Swaps in a minibinder against Turicimonas ribonuclease P protein component

Target sequence: MTKLKDSSLGPEKRIKSSSEFLRILQARFPEATKCYSEWFEAKALFKFEHARVRYGFTVGKKFAVRSVDRNLVKRLLRESARSNSAAFEALAEEKKVGLDINLRLKKKYVFPAQSLKSLKQEIRADADLLMKNLYDKVTQCCKGGS

Starting binder, 63 residues: DPEFKSAEKELERFLKILRRRGGKLSKKEKKEFKKFIERMLKNPKVSPEDKRFLKFLYNYVFN

Predicted structure:
């Protein structure tokens, strides 16, 4: 049975409560791992009660002042997470480890004076690179330290 | 439960070493850690979730 049509980010794949986000924020190695890109921090908290993968997206007002800007960045992150979700879910099932993944904007976003399309492409490519690097790092954590 | 609290302290000690040394343990520390993990995996009071975490740590250190 193929999983190609099952890549959407439904409500069960979203981190919702402030306490769950706080736990991710406070978690440290080896319970969590993280990596960085130019625009984002990705942090994955390992869960041992299930093998589900969930996503959170943190875009703070200090990094994106306007509501429309925050929603734009969150959408780019959601799209990147959606396109990578099948890979993370396969890894989680294989390793019997759940993942709560938070993606957080860490660079100030300002509405561009020139090309919005070009900036959106840059930010989306950066998110995709971040997700690839997170996948590799989570894989290493599940195989043992090397 | 004093035995369970002692196990929590021993686990926290190993976690601190792992954090300080970037995920590495000395040969002596690995021997102690292995014995600790094996004892905890046999303990019926340790939840299935906690046993899965301990197996994850074991694989991290030894594989």
């Amino acid at each position: 049975m193929t999983k190609l049509k099952d890549s959407s980010l439904g409500p069960e794949k979203r981190i919702k409560s402030s306490s769950e986000f706080l736990r991710i924020l406070q978690a440290r190695f080896p319970e969590a791992t993280k990596c960085y890109s130019e625009w984002f921090e990705a942090k994955a908290l390992f869960k041992f009660e299930h093998a589900r993968v969930r996503y959170g997206f943190t875009v703070g007002k200090k990094f994106a002042v306007r509501s429309v800007d925050r929603n734009l960045v969150k959408r780019l992150l959601r799209e990147s997470a959606r396109s990578n979700s099948a890979a993370f879910e396969a890894l989680a099932e294989e390793k019997k480890v759940g993942l709560d993944i938070n993606l957080r904007l860490k660079k100030k976003y300002v509405f561009p004076a020139q090309s919005l399309k070009s900036l959106k492409q840059e930010i989306r490519a950066d998110a995709d690179l971040l997700m690839k690097n997170l996948y590799d790092k989570v894989t290493q954590c599940c195989k043992g330290g090397s | 439960d004093p035995e369970f609290k002692s196990a929590e302290k021993e686990l926290e000690r190993f976690l601190k070493i792992l954090r300080r040394r970037g995920g590495k343990l000395s040969k002596k520390e690995k021997k102690e850690f292995k014995k600790f993990i094996e004892r905890m995996l046999k303990n019926p009071k340790v939840s299935p979730e906690d046993k899965r975490f301990l197996k994850f740590l074991y694989n991290y250190v030894f594989n």

The site on this ribonuclease P protein comprised a loop (R28 to E31), strand residue F46 with nearby F48 and E49, and the stretch around C141. The binder faced it with L15 and R19 from helix 1, and E49, R52, F53, F56, L57 and Y60 from helix 3. All structures and binding changes here were computed, and none was checked by experiment.

1. I to L at position 17 and N to D at position 59 together gave a predicted gain, and this mutant became the incumbent. Position 17, in helix 1, made no lasting target contact either way. In helix 3, N59 had grazed target K143 and G144; D59 settled against them, and binder Y60 also reached K143. An acid beside a lysine is plausibly favorable, but neither swap was tested alone.

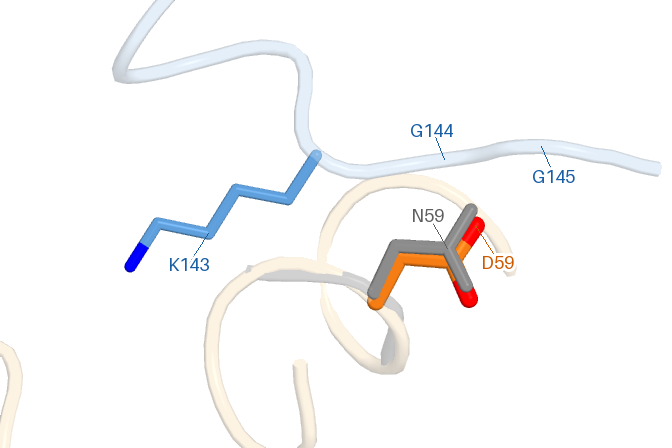
N to D at position 59 near target K143, G144 and G145, with the old side chain gray, the new one orange and target residues blue. The close-ups each come from a single predicted structure, whose polar contacts are dashed; only those that persist from model to model count as bonds in the text.

2. F to M at position 53 ranked worse. The ring in helix 3 had lain against target E31 and F48. Methionine kept only F48, and binder Y60 lost target K143. A flexible chain probably filled this space less well than a flat ring.

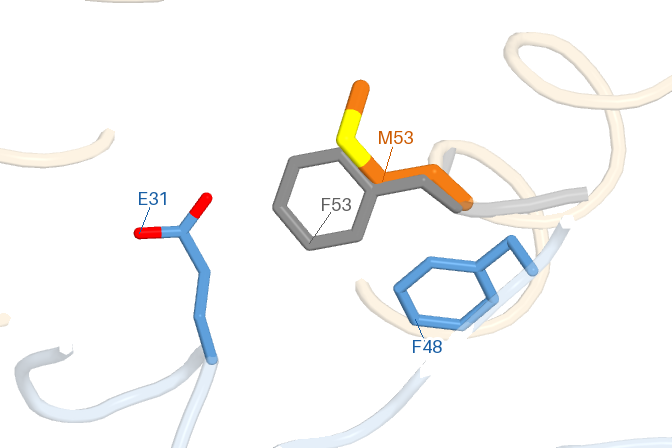
F to M at position 53, with target E31 and F48.

3. F to I at position 56 was expected to hurt badly, and no reliable complex emerged. F56, in helix 3, had nestled among target F46, F48, C141 and C142. Isoleucine is also hydrophobic, but likely lacked the reach and aromatic face for this patch.

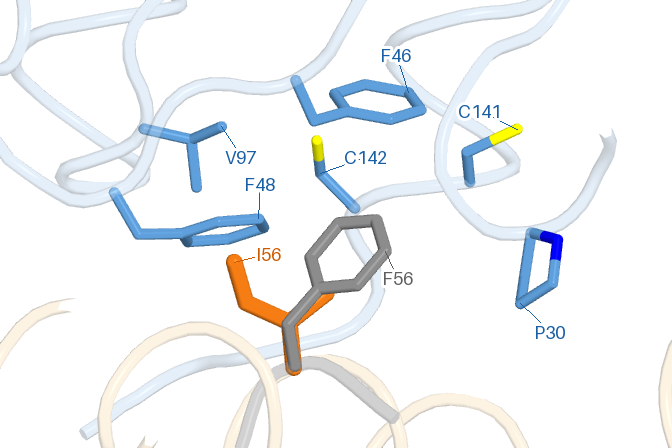
F to I at position 56, overlaid on the incumbent's pose with target P30, F46, F48, V97, C141 and C142.

4. K to E at position 27 brought a large predicted loss, leaving the binder's placement uncertain. K27, in helix 2, had no persistent target contact, so the contacts did not explain this result.

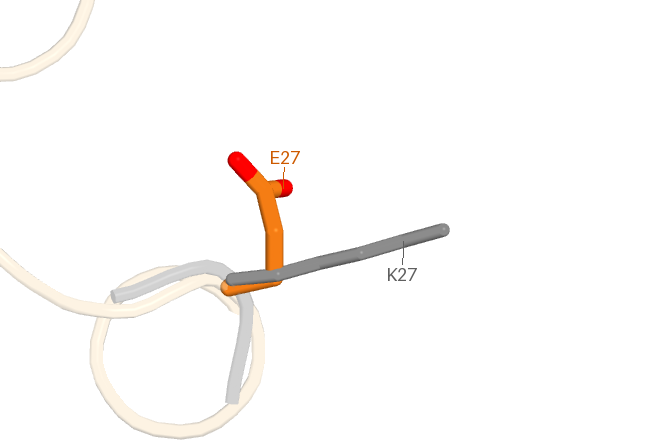
K to E at position 27, overlaid on the incumbent's pose, with no target residue close enough to draw.

5. M in place of R at position 19 ranked far worse, with no dependable binding mode. In the incumbent, R19 lay against target R28 and F29, hydrogen-bonded to the F29 backbone and formed a salt bridge with E31. Methionine offered length without those polar interactions, which apparently outweighed any repulsion from R28.

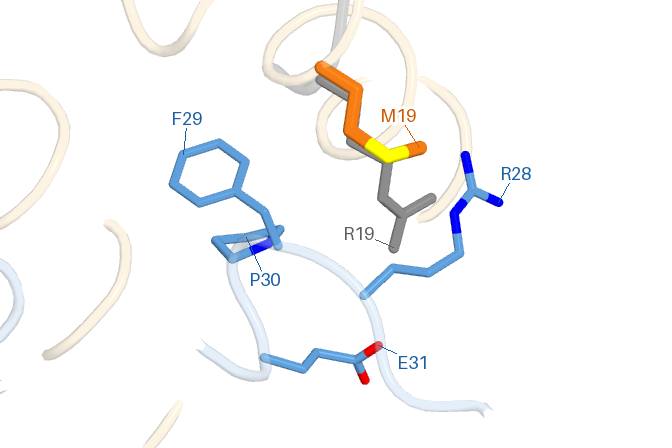
R to M at position 19, overlaid on the incumbent's pose with target R28, F29, P30 and E31.

6. F to A at position 53 produced a large predicted loss and could not be placed reliably. A methyl group presumably left empty the space that the ring had filled beside target E31 and F48.

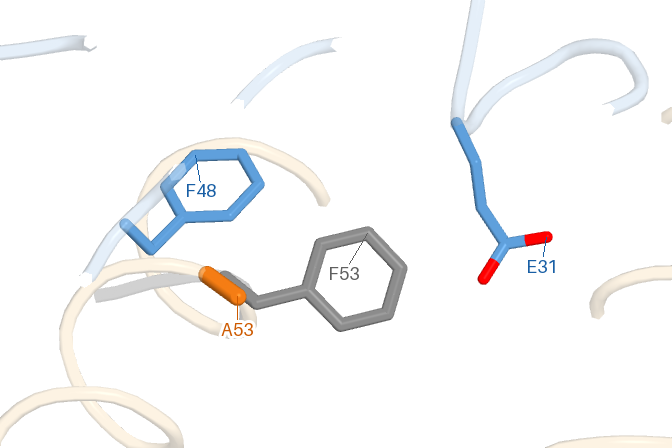
F to A at position 53, overlaid on the incumbent's pose with target E31 and F48.

7. F to I at position 53 ranked far worse, again without a trustworthy complex. Taken with methionine and alanine, this suggested that the surface at target E31 and F48 called for the ring's shape as well as its hydrophobicity.

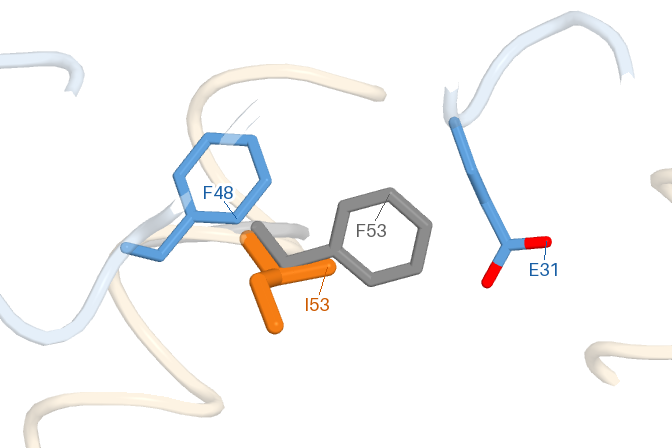
F to I at position 53, overlaid on the incumbent's pose with target E31 and F48.

8. L to Q at position 57 left predicted binding about level, and the incumbent stayed. Glutamine preserved this helix 3 contact with target P30 and added a hydrogen bond to its backbone, while binder L18 also met P30. The bond may only have repaid the cost of stripping water from an amide.

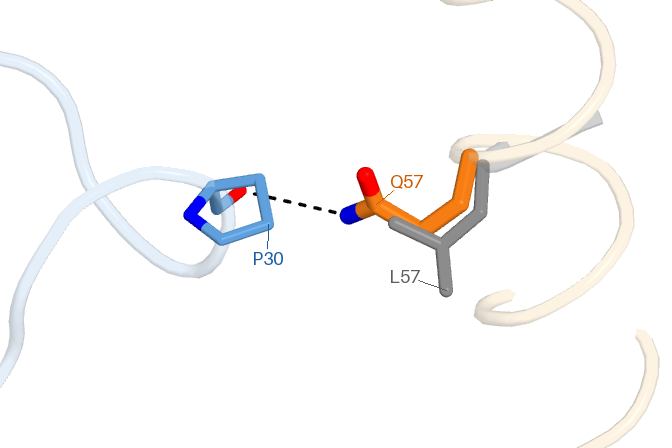
L to Q at position 57, with target P30.

9. R to Y at position 19, with Y to R at position 60, was expected to hurt greatly and yielded no credible pose. The mutant gave up both the arginine bonded to the target loop and the helix 3 ring resting on target F29, C141 and K143. Either swap could have been responsible.

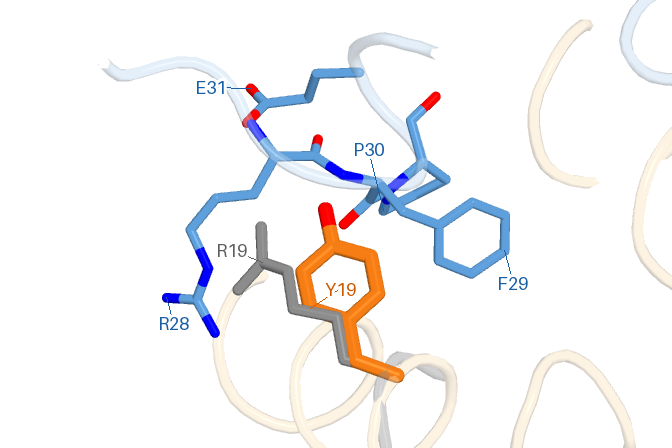
R to Y at position 19, overlaid on the incumbent's pose with target R28, F29, P30 and E31.

10. For R to V at position 19, the predicted loss was large and the docking unresolved. Valine is short and, like methionine, has no side-chain donor for the target F29 backbone, which again suggested that arginine's polar tip mattered.

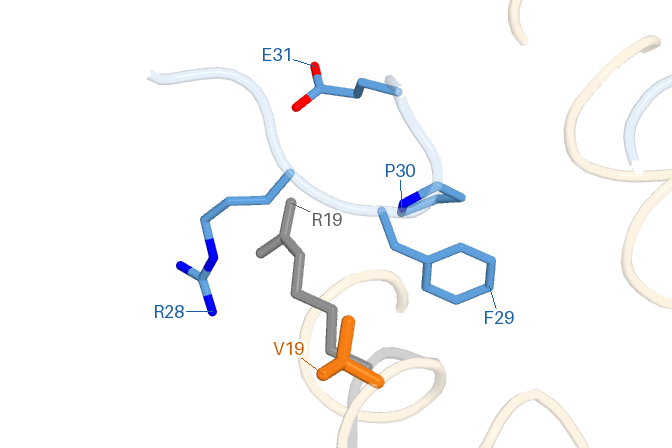
R to V at position 19, overlaid on the incumbent's pose with target R28, F29, P30 and E31.

11. E to R at position 49 ranked better and was carried forward. The binder's glutamate, in helix 3, had touched target F48 and the target's own E49. Arginine kept those contacts and formed a salt bridge with target E49. Replacing like charges with opposite ones plausibly helped in this background.

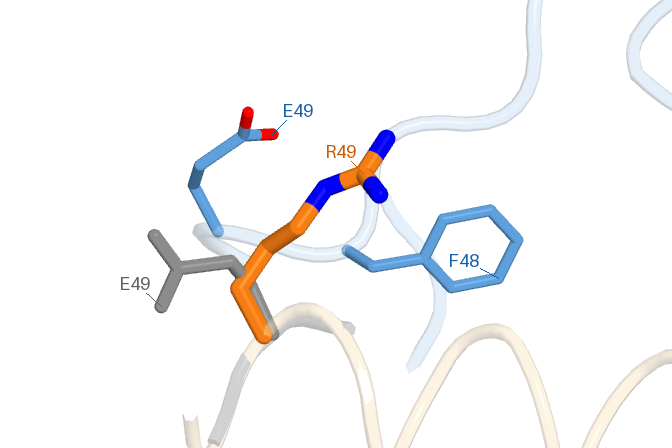
E to R at binder position 49, with target F48 and E49.

12. L to K at position 15 was expected to help, and the mutant became the incumbent. Leucine had touched only target P30; lysine kept P30 and reached E31 with a salt bridge. Binder L18 gained P30 and F56 gained V97, while R19 lost its E31 bridge and its packing against F29, though not its backbone hydrogen bond. Lysine's carbon chain and charged tip seemed to suit a proline followed by an acid.

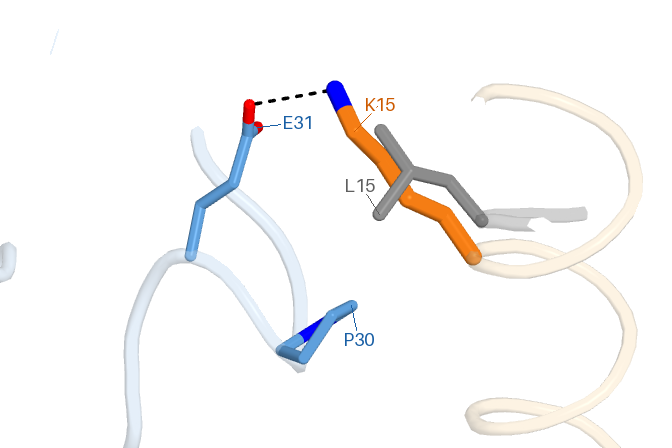
L to K at position 15, with target P30 and E31.

13. K to R at position 9 made no clear predicted difference and was not kept. Neither side chain held a contact with the target from this part of helix 1, and the charge was unchanged.

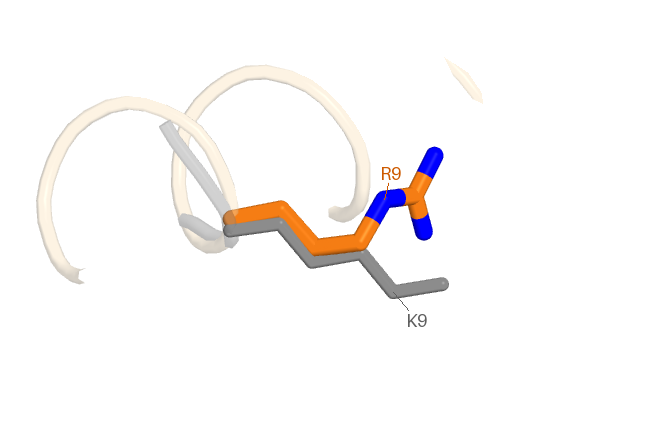
K to R at position 9, with no target residue close enough to draw.

14. A to G at position 7 ranked about the same, so alanine stayed. This helix 1 position was off the interface in both versions, although binder R19 regained its packing against target F29. Glycine often weakens helices, but no cost was evident.

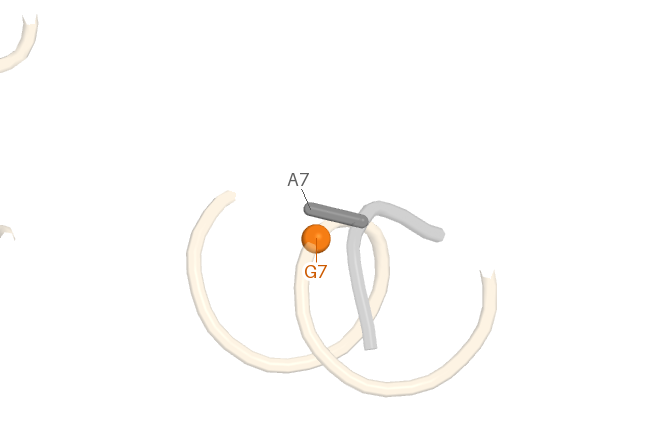
A to G at position 7, with no target residue close enough to draw.

15. F to W at position 56, with N to E at position 63, gave a large predicted loss. Tryptophan retained target F46, F48, C141 and C142 but exchanged V97 for P30, which binder L18 lost. At the binder's terminus, E63 rested on target K143, which asparagine had only brushed. The bulkier ring may have fitted poorly, though the swaps were not separated.

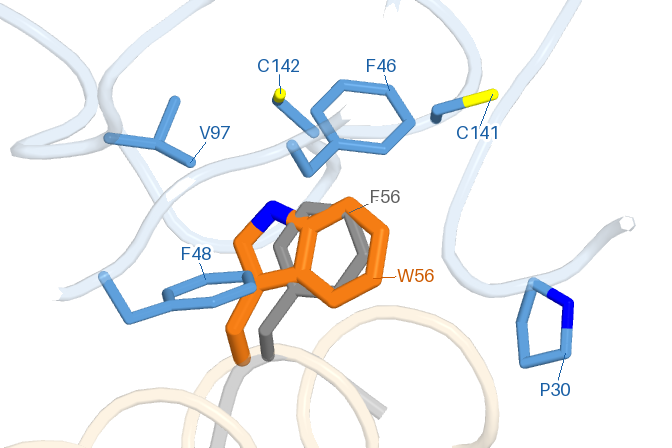
F to W at position 56, with target P30, F46, F48, V97, C141 and C142.

16. E to M at position 8 and R to E at position 49 ranked level with the incumbent, which was retained. Position 8, in helix 1, stayed clear of the target. The salt bridge to target E49 disappeared, binder E12 came near the like-charged target E31, and L18 left P30 while R19 regained F29. The bridge was perhaps dispensable once K15 was present, or M8 compensated in some unseen way.

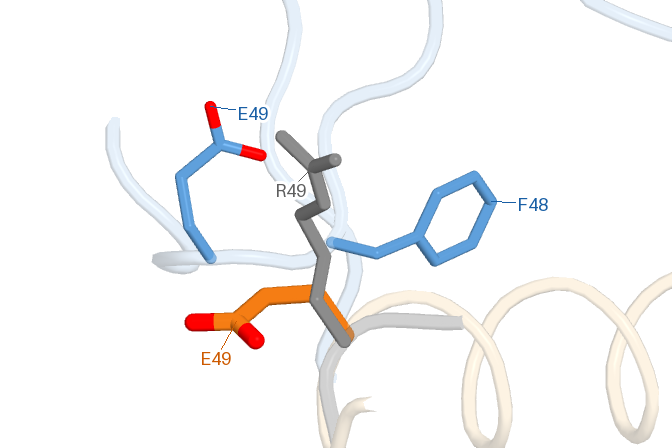
R to E at binder position 49, with target F48 and E49.

17. D to S at position 59, with Y to Q at position 60, was expected to hurt substantially. Both new side chains hydrogen-bonded to the target C141 backbone, but position 59 lost K143 and position 60 lost F29. Binder K15 and L18 also lost packing against the target loop, while R19 recovered its E31 bridge. The new bonds apparently could not replace the lost packing; each swap's share remained unknown.

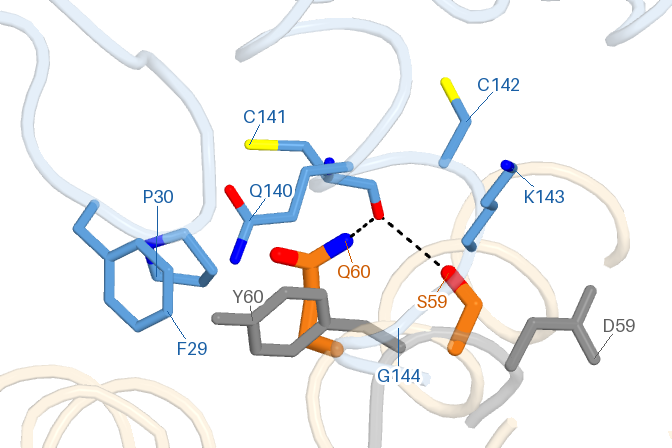
D to S at position 59 and Y to Q at position 60, with target F29, P30 and Q140 through G144.

18. F to R at position 53 and F to Y at position 56 ranked far worse together. R53 kept target E31 and F48 and added a salt bridge to E31. Y56 hydrogen-bonded to the target P30 backbone but lost V97, and binder L18 lost P30. Putting polar groups into a largely hydrophobic contact may have cost more than the bonds returned, though neither swap was isolated.

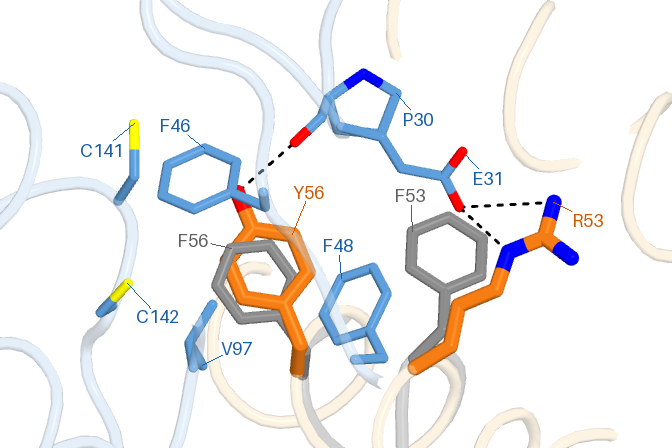
F to R at position 53 and F to Y at position 56, with target P30, E31, F46, F48, V97, C141 and C142.

The best design was mutant 12, carrying K15, L17, R49 and D59. It ranked far better than the start, with a confidently predicted interface.

Final sequence: DPEFKSAEKELERFKKLLRRRGGKLSKKEKKEFKKFIERMLKNPKVSPRDKRFLKFLYDYVFN

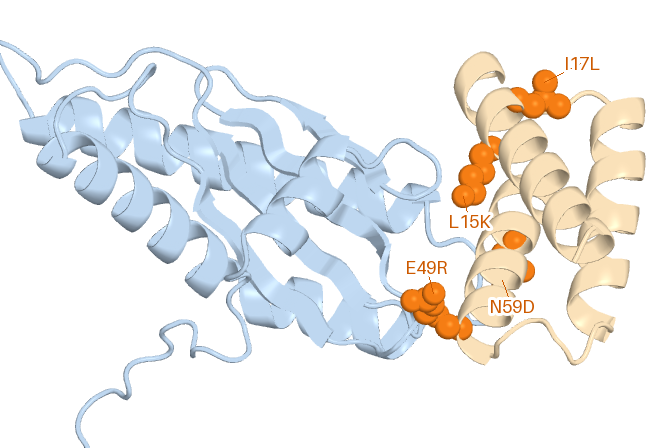
The final complex, with the target pale blue, the binder pale orange and side chains that differ from the start shown as orange spheres.

The predictions favored an aromatic center on binder helix 3: F53 against target E31 and F48, and F56 among F46, F48, V97 and the cysteines. Y60 beside target F29 and C141 also looked worth keeping, although it was only changed in paired swaps. Helix 1 did best with long, basic side chains: R19 bonding to the target F29 backbone and K15 pairing with E31.

At the edges, the models supported D59 near target K143, never tested alone, and R49 opposite target E49, with a benefit that may depend on background. Position 57 accepted leucine or glutamine. Binder R52, which hydrogen-bonded to the target F48 backbone, was never varied.

The predictions argued against aliphatic replacements at 19, 53 and 56, against an acid at 27 for reasons unknown, and, less directly, against larger or more polar rings at 56. Extra hydrogen bonds or salt bridges did not rescue mutants that gave up the original aromatic side chains.